# Side-chain preferences of an antibody Fv against 5-hydroxyisourate hydrolase

The target, 5-hydroxyisourate hydrolase, has the sequence: MAGRLTTHVLDTAQGRPAAKLVISLWRLEGSDRRHLKTVKTNEDGRTGEPLLAAEEMQSGTYELLFAIGTYFIEQGLTGAPAPFLDEVPVRFRIADVNAHYHVPLLTSPWAYSTYRGS

The starting Fv has the sequence: VH: EVQLVESGGGLVQPGGSLRLSCAASGFTFSSHYMNWVRQAPGKGLEWVGQIFTSVVSYTTHYAESVKGRFTISRDDSKNSLYLQMNSLKTEDTAVYYCARLSLFTLDFDYWGQGTTVTVSS VL: DIVMTQTPLSLSVTPGQPASISCKSSQSFPSGYTVLVFNWVLQKPGQSPQRLIYESSERASGVPDRFSGSGSGTDFTLKISRVEAEDVGVYYCMQVYRKITFGQGTKLEIK

Modelled complex:
């Protein structure tokens, strides 16, 4: 069975997908952090293809880092040079490499939510 | 106005060490990924490494050609980026540029003027 | 690591004529965000590098509309519709998908 890692970013302040929001994917190995890739969301707030395809799936601890601050500055919703939410990490574990892990983010300049979707 | 100013270049013998600095101004330094890029005489651009933000514990990445010999660090209270170069080789001779990665466009939107490092006997 | 290969490595162009530079990556970028992690950088003689095109096709501020970028998958192209004397320099492609790598550079000269 083929697993995958996906995400979806919704801009709850404007009621639409967060397009062109920068996401980086990391794998945590003990005290070390290994950067895997950096991407941007498309017009639907998604990455178009999985962040990890089936052949890339490995068990372990991962972190998605969402560049919220830069996104909302560019949207004109945050005027301060130091936004309240800047980069938002979401740490999670992949145990079953054949499973689909969907880790979305709902976000505004001042709050976010995440969960394991499907 | 965003400015990046490199310093600390000079002449050093093979096996020696040198520390480069990049002074940043005009932006929130602590919120940006910072990079070193070098250019050997008559050659193209070569990425040296990147340092991330405190959110990921200032993780650093390096090109294979410098891994184990070079260390990137930053001091967010001084708006400064550093490159510690050890065990220098003649092939490390280059102009070293400080570059800021935009987390909106994912390109280097600002570059410094460069500082020259010469490694020779 | 992802290798970026530019062709040609040198171009000599009569003023007013078009120029085209190709860049190929050693690895296909996922189709959903391929164009968003690919950039062109210009280094004019005696100057620091400067941004030219980001997200494969978006011109940086101040870049004339005679410059255009395109591409997908592994193949990317920079075109100059009419080369002018101020366009001389070295053009680099770069990717930021996994670490950061540059192409070898293409030197553009006026014939």
């Amino acid at each position: 069975m083929a697993g995958r890692l996906t995400t979806h970013v919704l801009d709850t302040a404007q009621g639409r997908p967060a397009a062109k929001l920068v996401i980086s994917l990391w794998r945590l190995e003990g005290s070390d952090r290994r950067h895997l890739k950096t991407v941007k969301t498309n017009e639907d707030g998604r990455t178009g293809e999985p962040l990890l395809a089936a052949e890339e799936m490995q068990s372990g601890t991962y972190e998605l880092l969402f560049a919220i601050g830069t996104y909302f500055i560019e949207q004109g919703l945050t005027g301060a040079p130091a936004p309240f939410l800047d980069e938002v990490p979401v740490r999670f574990r992949i145990a079953d490499v054949n499973a689909h892990y969907h880790v979305p983010l709902l976000t505004s300049p001042w709050a976010y939510s995440t969960y394991r979707g499907s | 106005e965003v400015q990046l100013v490199e310093s600390g270049g000079g002449l050093v013998q093979p096996g020696g060490s040198l520390r480069l600095s990049c002074a940043a101004s005009g932006f929130t330094f602590s919120s940006h990924y910072m990079n070193w890029v070098r250019q050997a005489p008559g050659k193209g651009l070569e990425w040296v490494g990147q340092i991330f933000t405190s959110v990921v514990s200032y993780t650093t990445h390096y090109a294979e050609s410098v891994k184990g010999r070079f260390t990137i660090s930053r001091d967010d209270s001084k708006n400064s980026l550093y490159l510690q170069m050890n065990s220098l080789k003649t092939e490390d001779t280059a102009v070293y540029y400080c570059a800021r990665l935009s987390l909106f466009t994912l390109d280097f939107d600002y570059w410094g003027q460069g500082t020259t490092v010469t490694v020779s006997s | 690591d992802i290798v970026m290969t530019q062709t040609p490595l040198s171009l000599s162009v009569t003023p007013g004529q078009p120029a085209s530079i190709s860049c190929k990556s050693s690895q296909s970028f996922p189709s959903g965000y391929t164009v968003l992690v690919f950039n062109w950088v210009l280094q004019k003689p005696g100057q620091s590098p400067q941004r030219l095109i980001y997200e494969s096709s978006e011109r940086a501020s101040g870049v004339p509309d005679r410059f255009s970028g395109s591409g997908s998958g592994t193949d990317f192209t920079l075109k100059i519709s009419r080369v002018e004397a101020e366009d001389v320099g070295v053009y680099y492609c770069m990717q930021v998908y996994r670490k950061i790598t540059f192409g070898q550079g293409t030197k553009l000269e006026i014939k």

The site lies mainly on target strands, which present Trp26, Arg33, Thr38, Lys40 and Glu87, with Asp86 in an adjoining loop. Antibody residues are labelled heavy or light, and all others belong to the target. Numbering is sequential along each chain and follows no antibody scheme. All structures and binding outcomes are computational estimates, and none has been measured. Each mutant is made from and compared with the parent, the best design up to that point.

## The heavy-chain loops

The first mutant is heavy Tyr33Arg/light Pro30His, and its predicted binding holds at about the parent's level. In CDR-H1, heavy Tyr33 rests against Glu87 and hydrogen-bonds to it, whereas the arginine bonds to Ser24 and Thr38. Light His30 meets Glu49 more fully than the proline does, but light Ser31 loses a hydrogen bond to that residue. These exchanges may offset one another, and the parent is retained.

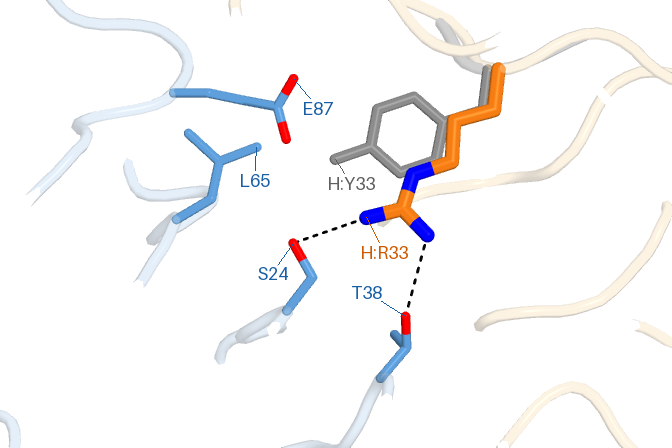
Heavy Tyr33Arg, with the old side chain in gray, the new one in orange, and target Ser24, Thr38, Leu65 and Glu87 in blue. Dashes in these pictures mark polar contacts in a single prediction; the text follows the consensus of the predictions, so the two can differ.

Taken on its own, heavy Leu106Phe appears in the model to disfavor binding strongly. This CDR-H3 leucine fits among Val22, Thr38 and Lys40, and with phenylalanine the Fv cannot be placed reliably on the target. The rigid ring is probably too bulky for that space, and the leucine stays.

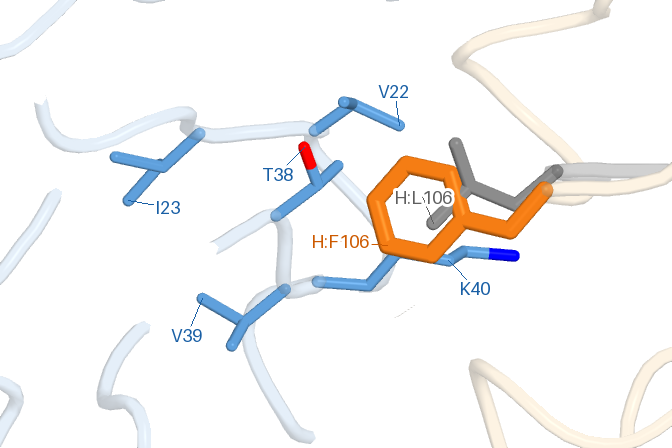
Heavy Leu106Phe laid onto the parent's pose, beside target Val22, Thr38 and Lys40.

According to the model, heavy Tyr33Glu/Phe52Tyr likely diminishes binding greatly. In the parent, heavy Tyr33 engages Glu87, and heavy Phe52 in CDR-H2 lies against Trp26 and His35. The mutant yields no dependable complex and is set aside. A carboxylate facing Glu87 could be repelled, and the added hydroxyl could be costly to bury, but the two effects cannot be separated.

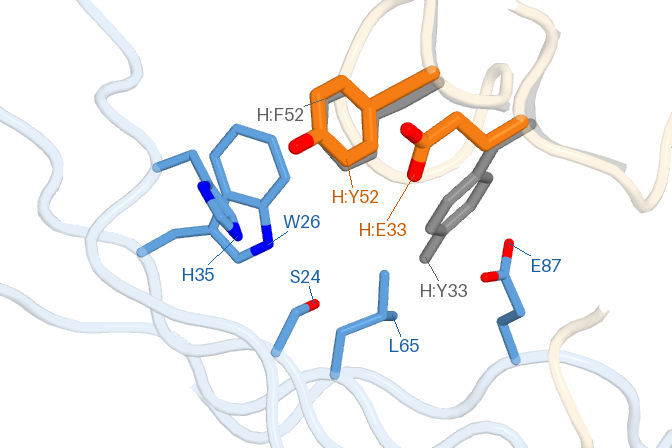
Heavy Tyr33Glu/Phe52Tyr near target Trp26, His35 and Glu87.

## CDR-L1 and the strand bearing target Thr38

For heavy Leu101Tyr/light Val37Phe, the computed result is a gain in binding over the parent. Light Val37 only grazes Thr38, whereas the larger phenylalanine packs against it. Heavy position 101, in CDR-H3, has no persistent target contact with either side chain. Elsewhere, heavy Ser57 gains a hydrogen bond to Arg33 and heavy Leu103 reaches Glu87, while heavy Leu106 and light Tyr97 lose their packing against Thr38 and Lys37, respectively. Better filling beside Thr38 is a plausible cause, although an indirect effect of the tyrosine is also possible. The double mutant becomes the parent.

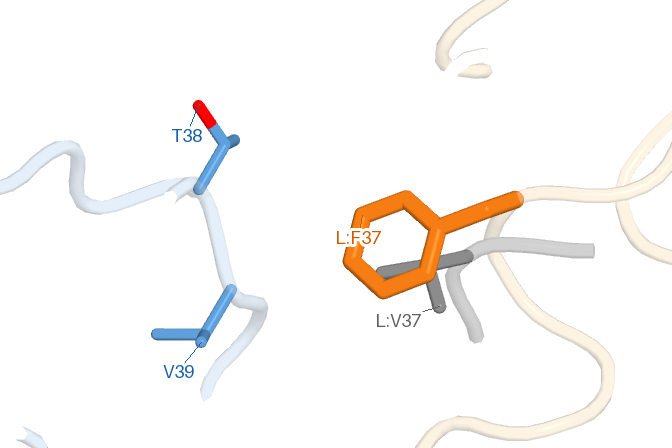
Light Val37Phe beside target Thr38 and Val39.

The calculations indicate that light Ser31Ala/Tyr33Arg strongly disfavors complex formation. In the parent, light Ser31 hydrogen-bonds to Glu49, and light Tyr33 covers Val39 and Thr47 while bonding to the latter's backbone. No well-defined binding mode emerges for the mutant, which is dropped. Arginine may be unwelcome near Lys37 and Lys40, though this pair alone cannot show which mutation is responsible.

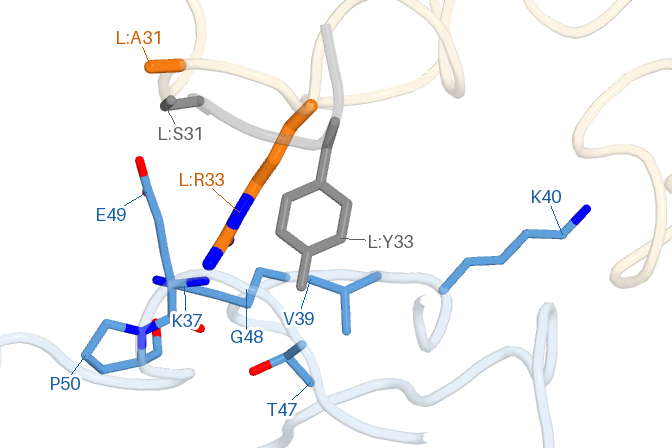
Light Ser31Ala/Tyr33Arg laid onto the parent's pose, near target Lys37, Val39, Lys40, Thr47 and Glu49.

When the mutation is light Tyr33Asn, predicted binding improves. The ring's packing and its hydrogen bond to the Thr47 backbone disappear, and the asparagine merely brushes Lys40 and Thr47. The contacts do not explain the gain; perhaps a small, neutral residue lets the loop settle more easily. The mutation is carried forward.

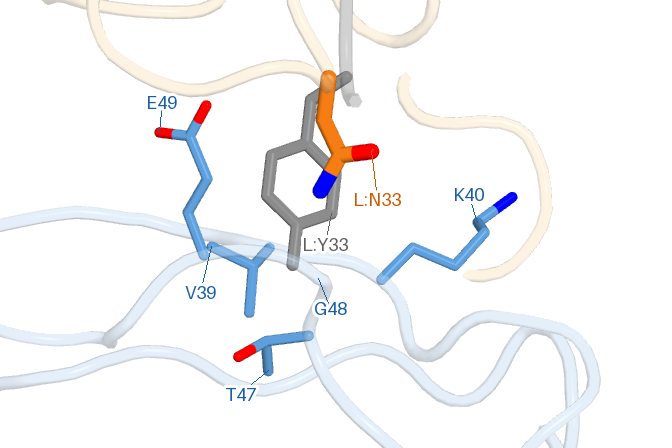
Light Tyr33Asn near target Val39, Lys40 and Thr47.

## CDR-H2 over target Trp26

Taken as a pair, heavy Phe52Val/Val56Pro appears to weaken modelled binding severely. Both original side chains lie against Trp26, and heavy Val56 also touches Arg33. The mutant has no trustworthy pose and is not kept. Valine removes an aromatic partner for the tryptophan and proline constrains the loop backbone, so either could disrupt this patch.

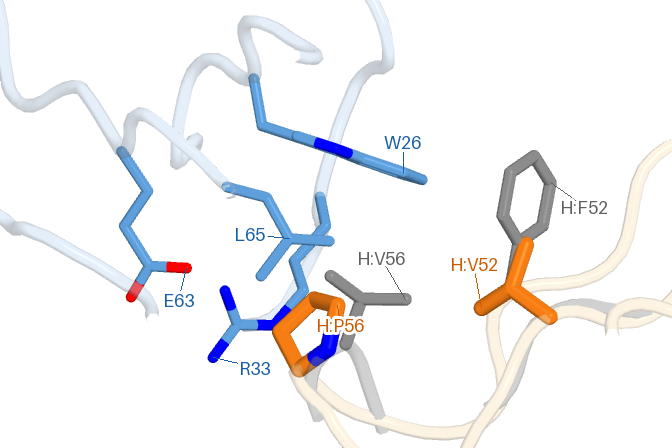
Heavy Phe52Val/Val56Pro laid onto the parent's pose, with target Trp26, Arg33, Glu63 and Leu65.

## The light-chain loops and target Lys40

From what the model says, light Ser31Ala/Ile100Thr likely enhances binding. In this parent, light Ser31 makes only glancing contact with Glu49. The alanine has no steady contact, nor does either residue at light position 100 in CDR-L3, and the backbone of light Gly32 loses its hydrogen bond to Glu49. These changes leave the improvement unexplained, but both mutations enter the parent. That alanine is accepted here suggests that arginine caused the earlier loss with light Ser31Ala/Tyr33Arg.

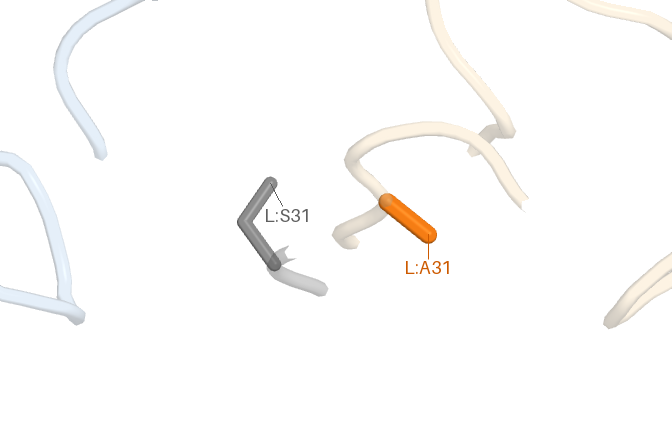
Light Ser31Ala, with the previous binder laid onto the new pose and no target residue close enough to draw.

For heavy Tyr33Ala/light Leu36Tyr, the predicted result is a large loss relative to the parent. Alanine gives up the hydrogen bond and packing with Glu87, while light Tyr36 lies against Lys40 as the leucine does. Light Asn33 gains a bond to the Lys40 backbone, but heavy Val55 parts from Pro89 and heavy Leu103 from Ala67. Truncating the heavy-chain tyrosine seems the likelier cause, although it is not isolated here. Neither mutation is retained.

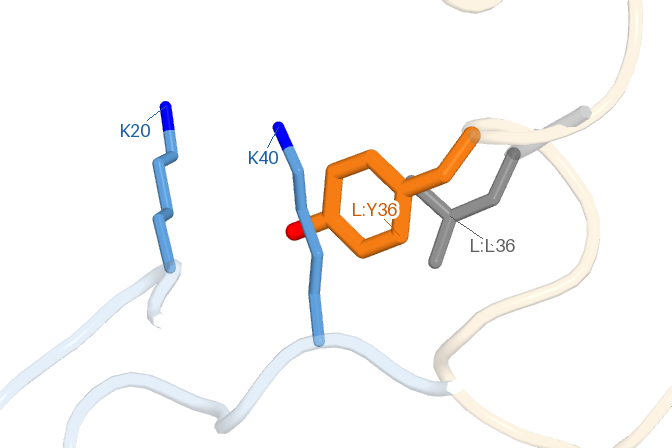
Light Leu36Tyr beside target Lys20 and Lys40.

The calculations indicate that light Leu36Lys greatly hinders complex formation. The leucine rests against Lys40, and its replacement leaves the Fv without a reliable placement. Exchanging a nonpolar neighbor for a like charge probably repels Lys40, so the parent stands.

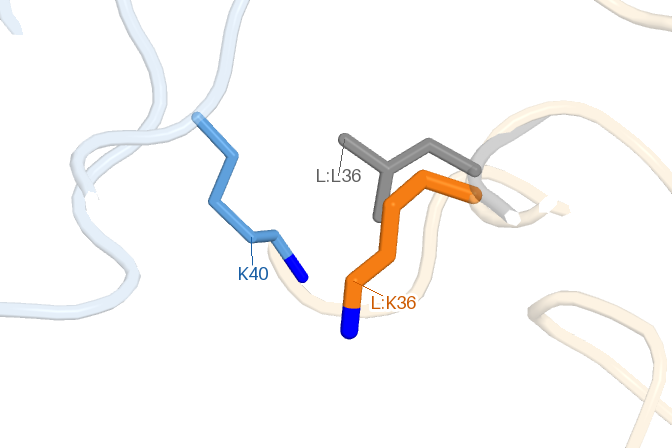
Light Leu36Lys laid onto the parent's pose, next to target Lys40.

## CDR-H1 and CDR-H2 between target Trp26 and Asp86

With heavy Val56Ile, predicted binding worsens. Isoleucine keeps the contacts with Trp26 and Arg33 and adds Leu65, while heavy Val55 gains packing against Glu87 and heavy His61 against Trp26. These additions do not account for the decline, though the extra methyl group may crowd an already snug loop. Valine is kept.

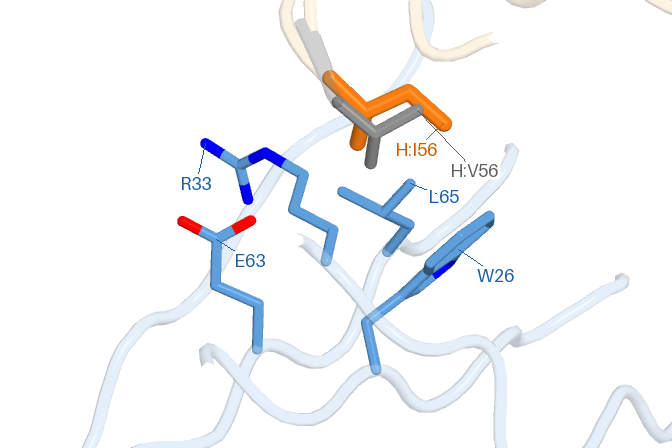
Heavy Val56Ile among target Trp26, Arg33, Glu63 and Leu65.

Taken together, the mutations heavy Ser31Asp/Ser57Glu appear to disfavor computed binding. Heavy Glu57 replaces a hydrogen bond to Arg33 with a salt bridge. Heavy Asp31, however, puts a negative charge beside Asp86 where the serine offers a hydrogen bond, and heavy Thr53 loses its bond to Glu87. The cost at this acidic patch plausibly outweighs the new ion pair, and the parent is unchanged.

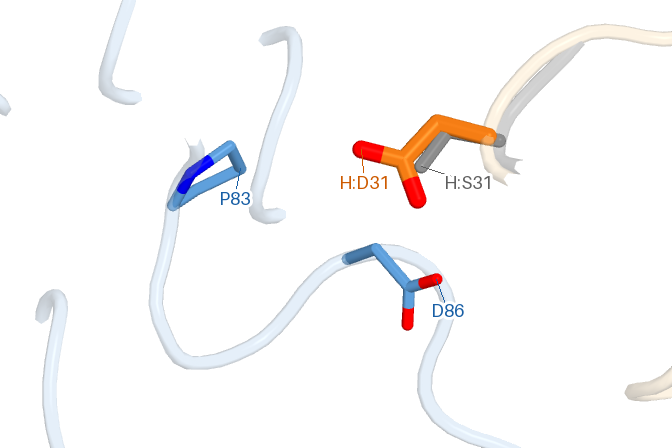
Heavy Ser31Asp beside target Pro83 and Asp86.

By the model's account, heavy Phe52Glu likely diminishes binding sharply. The glutamate still touches Trp26 and forms a salt bridge with Arg33, but the pose shifts. Heavy Val56 and heavy Thr59 leave Trp26, and heavy Val55 leaves Leu65, while light Tyr97 gains a bond to the backbone of target Leu36. The phenylalanine, which is retained, seems to organize the surrounding packing in a way that a salt bridge cannot replace.

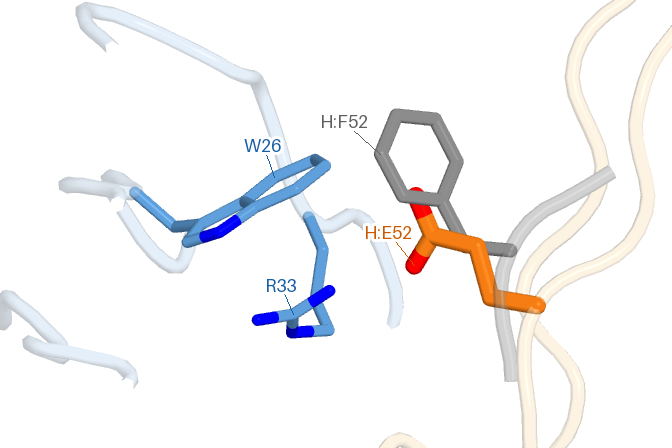
Heavy Phe52Glu with target Trp26 and Arg33.

For heavy Tyr33Leu, the computed result is a steep loss of binding. Leucine makes no lasting target contact, so the tyrosine's hydrogen bond and packing with Glu87 vanish, and heavy Leu103 loses Glu87 too. Alongside the arginine, glutamate and alanine mutants, this suggests that the position needs both reach and a hydrogen-bond donor. Tyrosine stays.

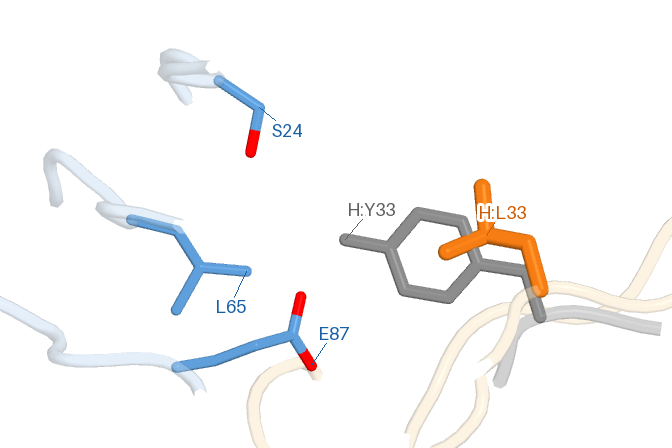
Heavy Tyr33Leu near target Ser24, Leu65 and Glu87.

The calculations indicate that heavy Ser31Lys/Thr59Val disfavors complex formation. Despite its complementary charge, the lysine scarcely meets Asp86 and does not reproduce the serine's hydrogen bond. Heavy Val59 rests on Trp26 as the threonine does. The missing bond is the more evident explanation, but the valine may contribute, and neither mutation is adopted.

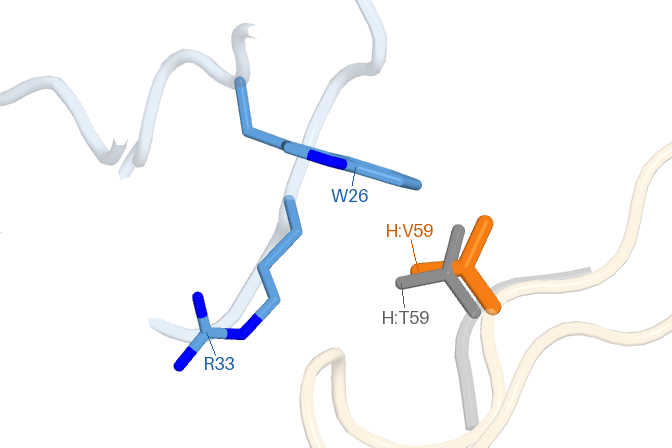
Heavy Thr59Val beside target Trp26 and Arg33.

## The interface as a whole

The best design carries heavy Leu101Tyr and light Ser31Ala/Tyr33Asn/Val37Phe/Ile100Thr, and it is predicted to bind far better than the starting Fv.

Its sequence is: VH: EVQLVESGGGLVQPGGSLRLSCAASGFTFSSHYMNWVRQAPGKGLEWVGQIFTSVVSYTTHYAESVKGRFTISRDDSKNSLYLQMNSLKTEDTAVYYCARYSLFTLDFDYWGQGTTVTVSS VL: DIVMTQTPLSLSVTPGQPASISCKSSQSFPAGNTVLFFNWVLQKPGQSPQRLIYESSERASGVPDRFSGSGSGTDFTLKISRVEAEDVGVYYCMQVYRKTTFGQGTKLEIK

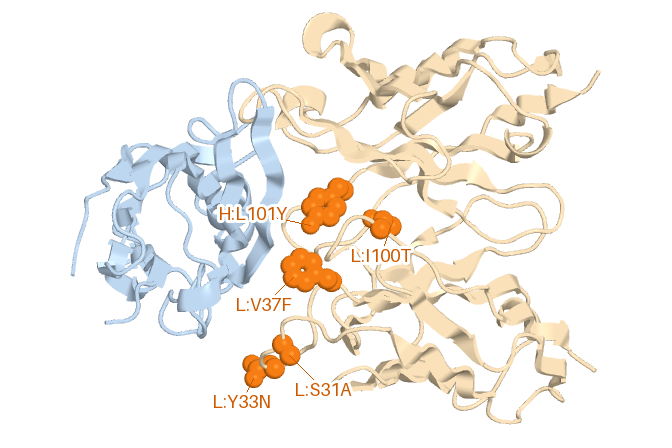
The final complex, with the target in pale blue, the Fv in pale orange and the side chains that differ from the start as orange spheres.

The predictions favor an aromatic heavy Phe52 and a compact heavy Val56 against Trp26, with heavy Ser57 bonding to Arg33. At the acidic patch they favor neutral hydrogen-bond donors, heavy Ser31 for Asp86 and heavy Tyr33 for Glu87. Lys40 is best flanked by the aliphatic heavy Leu106 and light Leu36, with light Glu55 supplying the countercharge. In CDR-L1, a small, neutral asparagine is preferred at light position 33. Light Phe37 against Thr38 also belongs to the favored design, although it, like heavy Tyr101, light Ala31 and light Thr100, is supported only as part of a pair.

The same predictions argue against like charges beside Lys40 or the acidic patch, extra bulk at heavy positions 56 and 106, and smaller replacements for the rings at heavy positions 33 and 52. Across these mutants, preserving the existing heavy-chain packing and hydrogen bonds serves modelled binding better than adding a contact or a salt bridge there.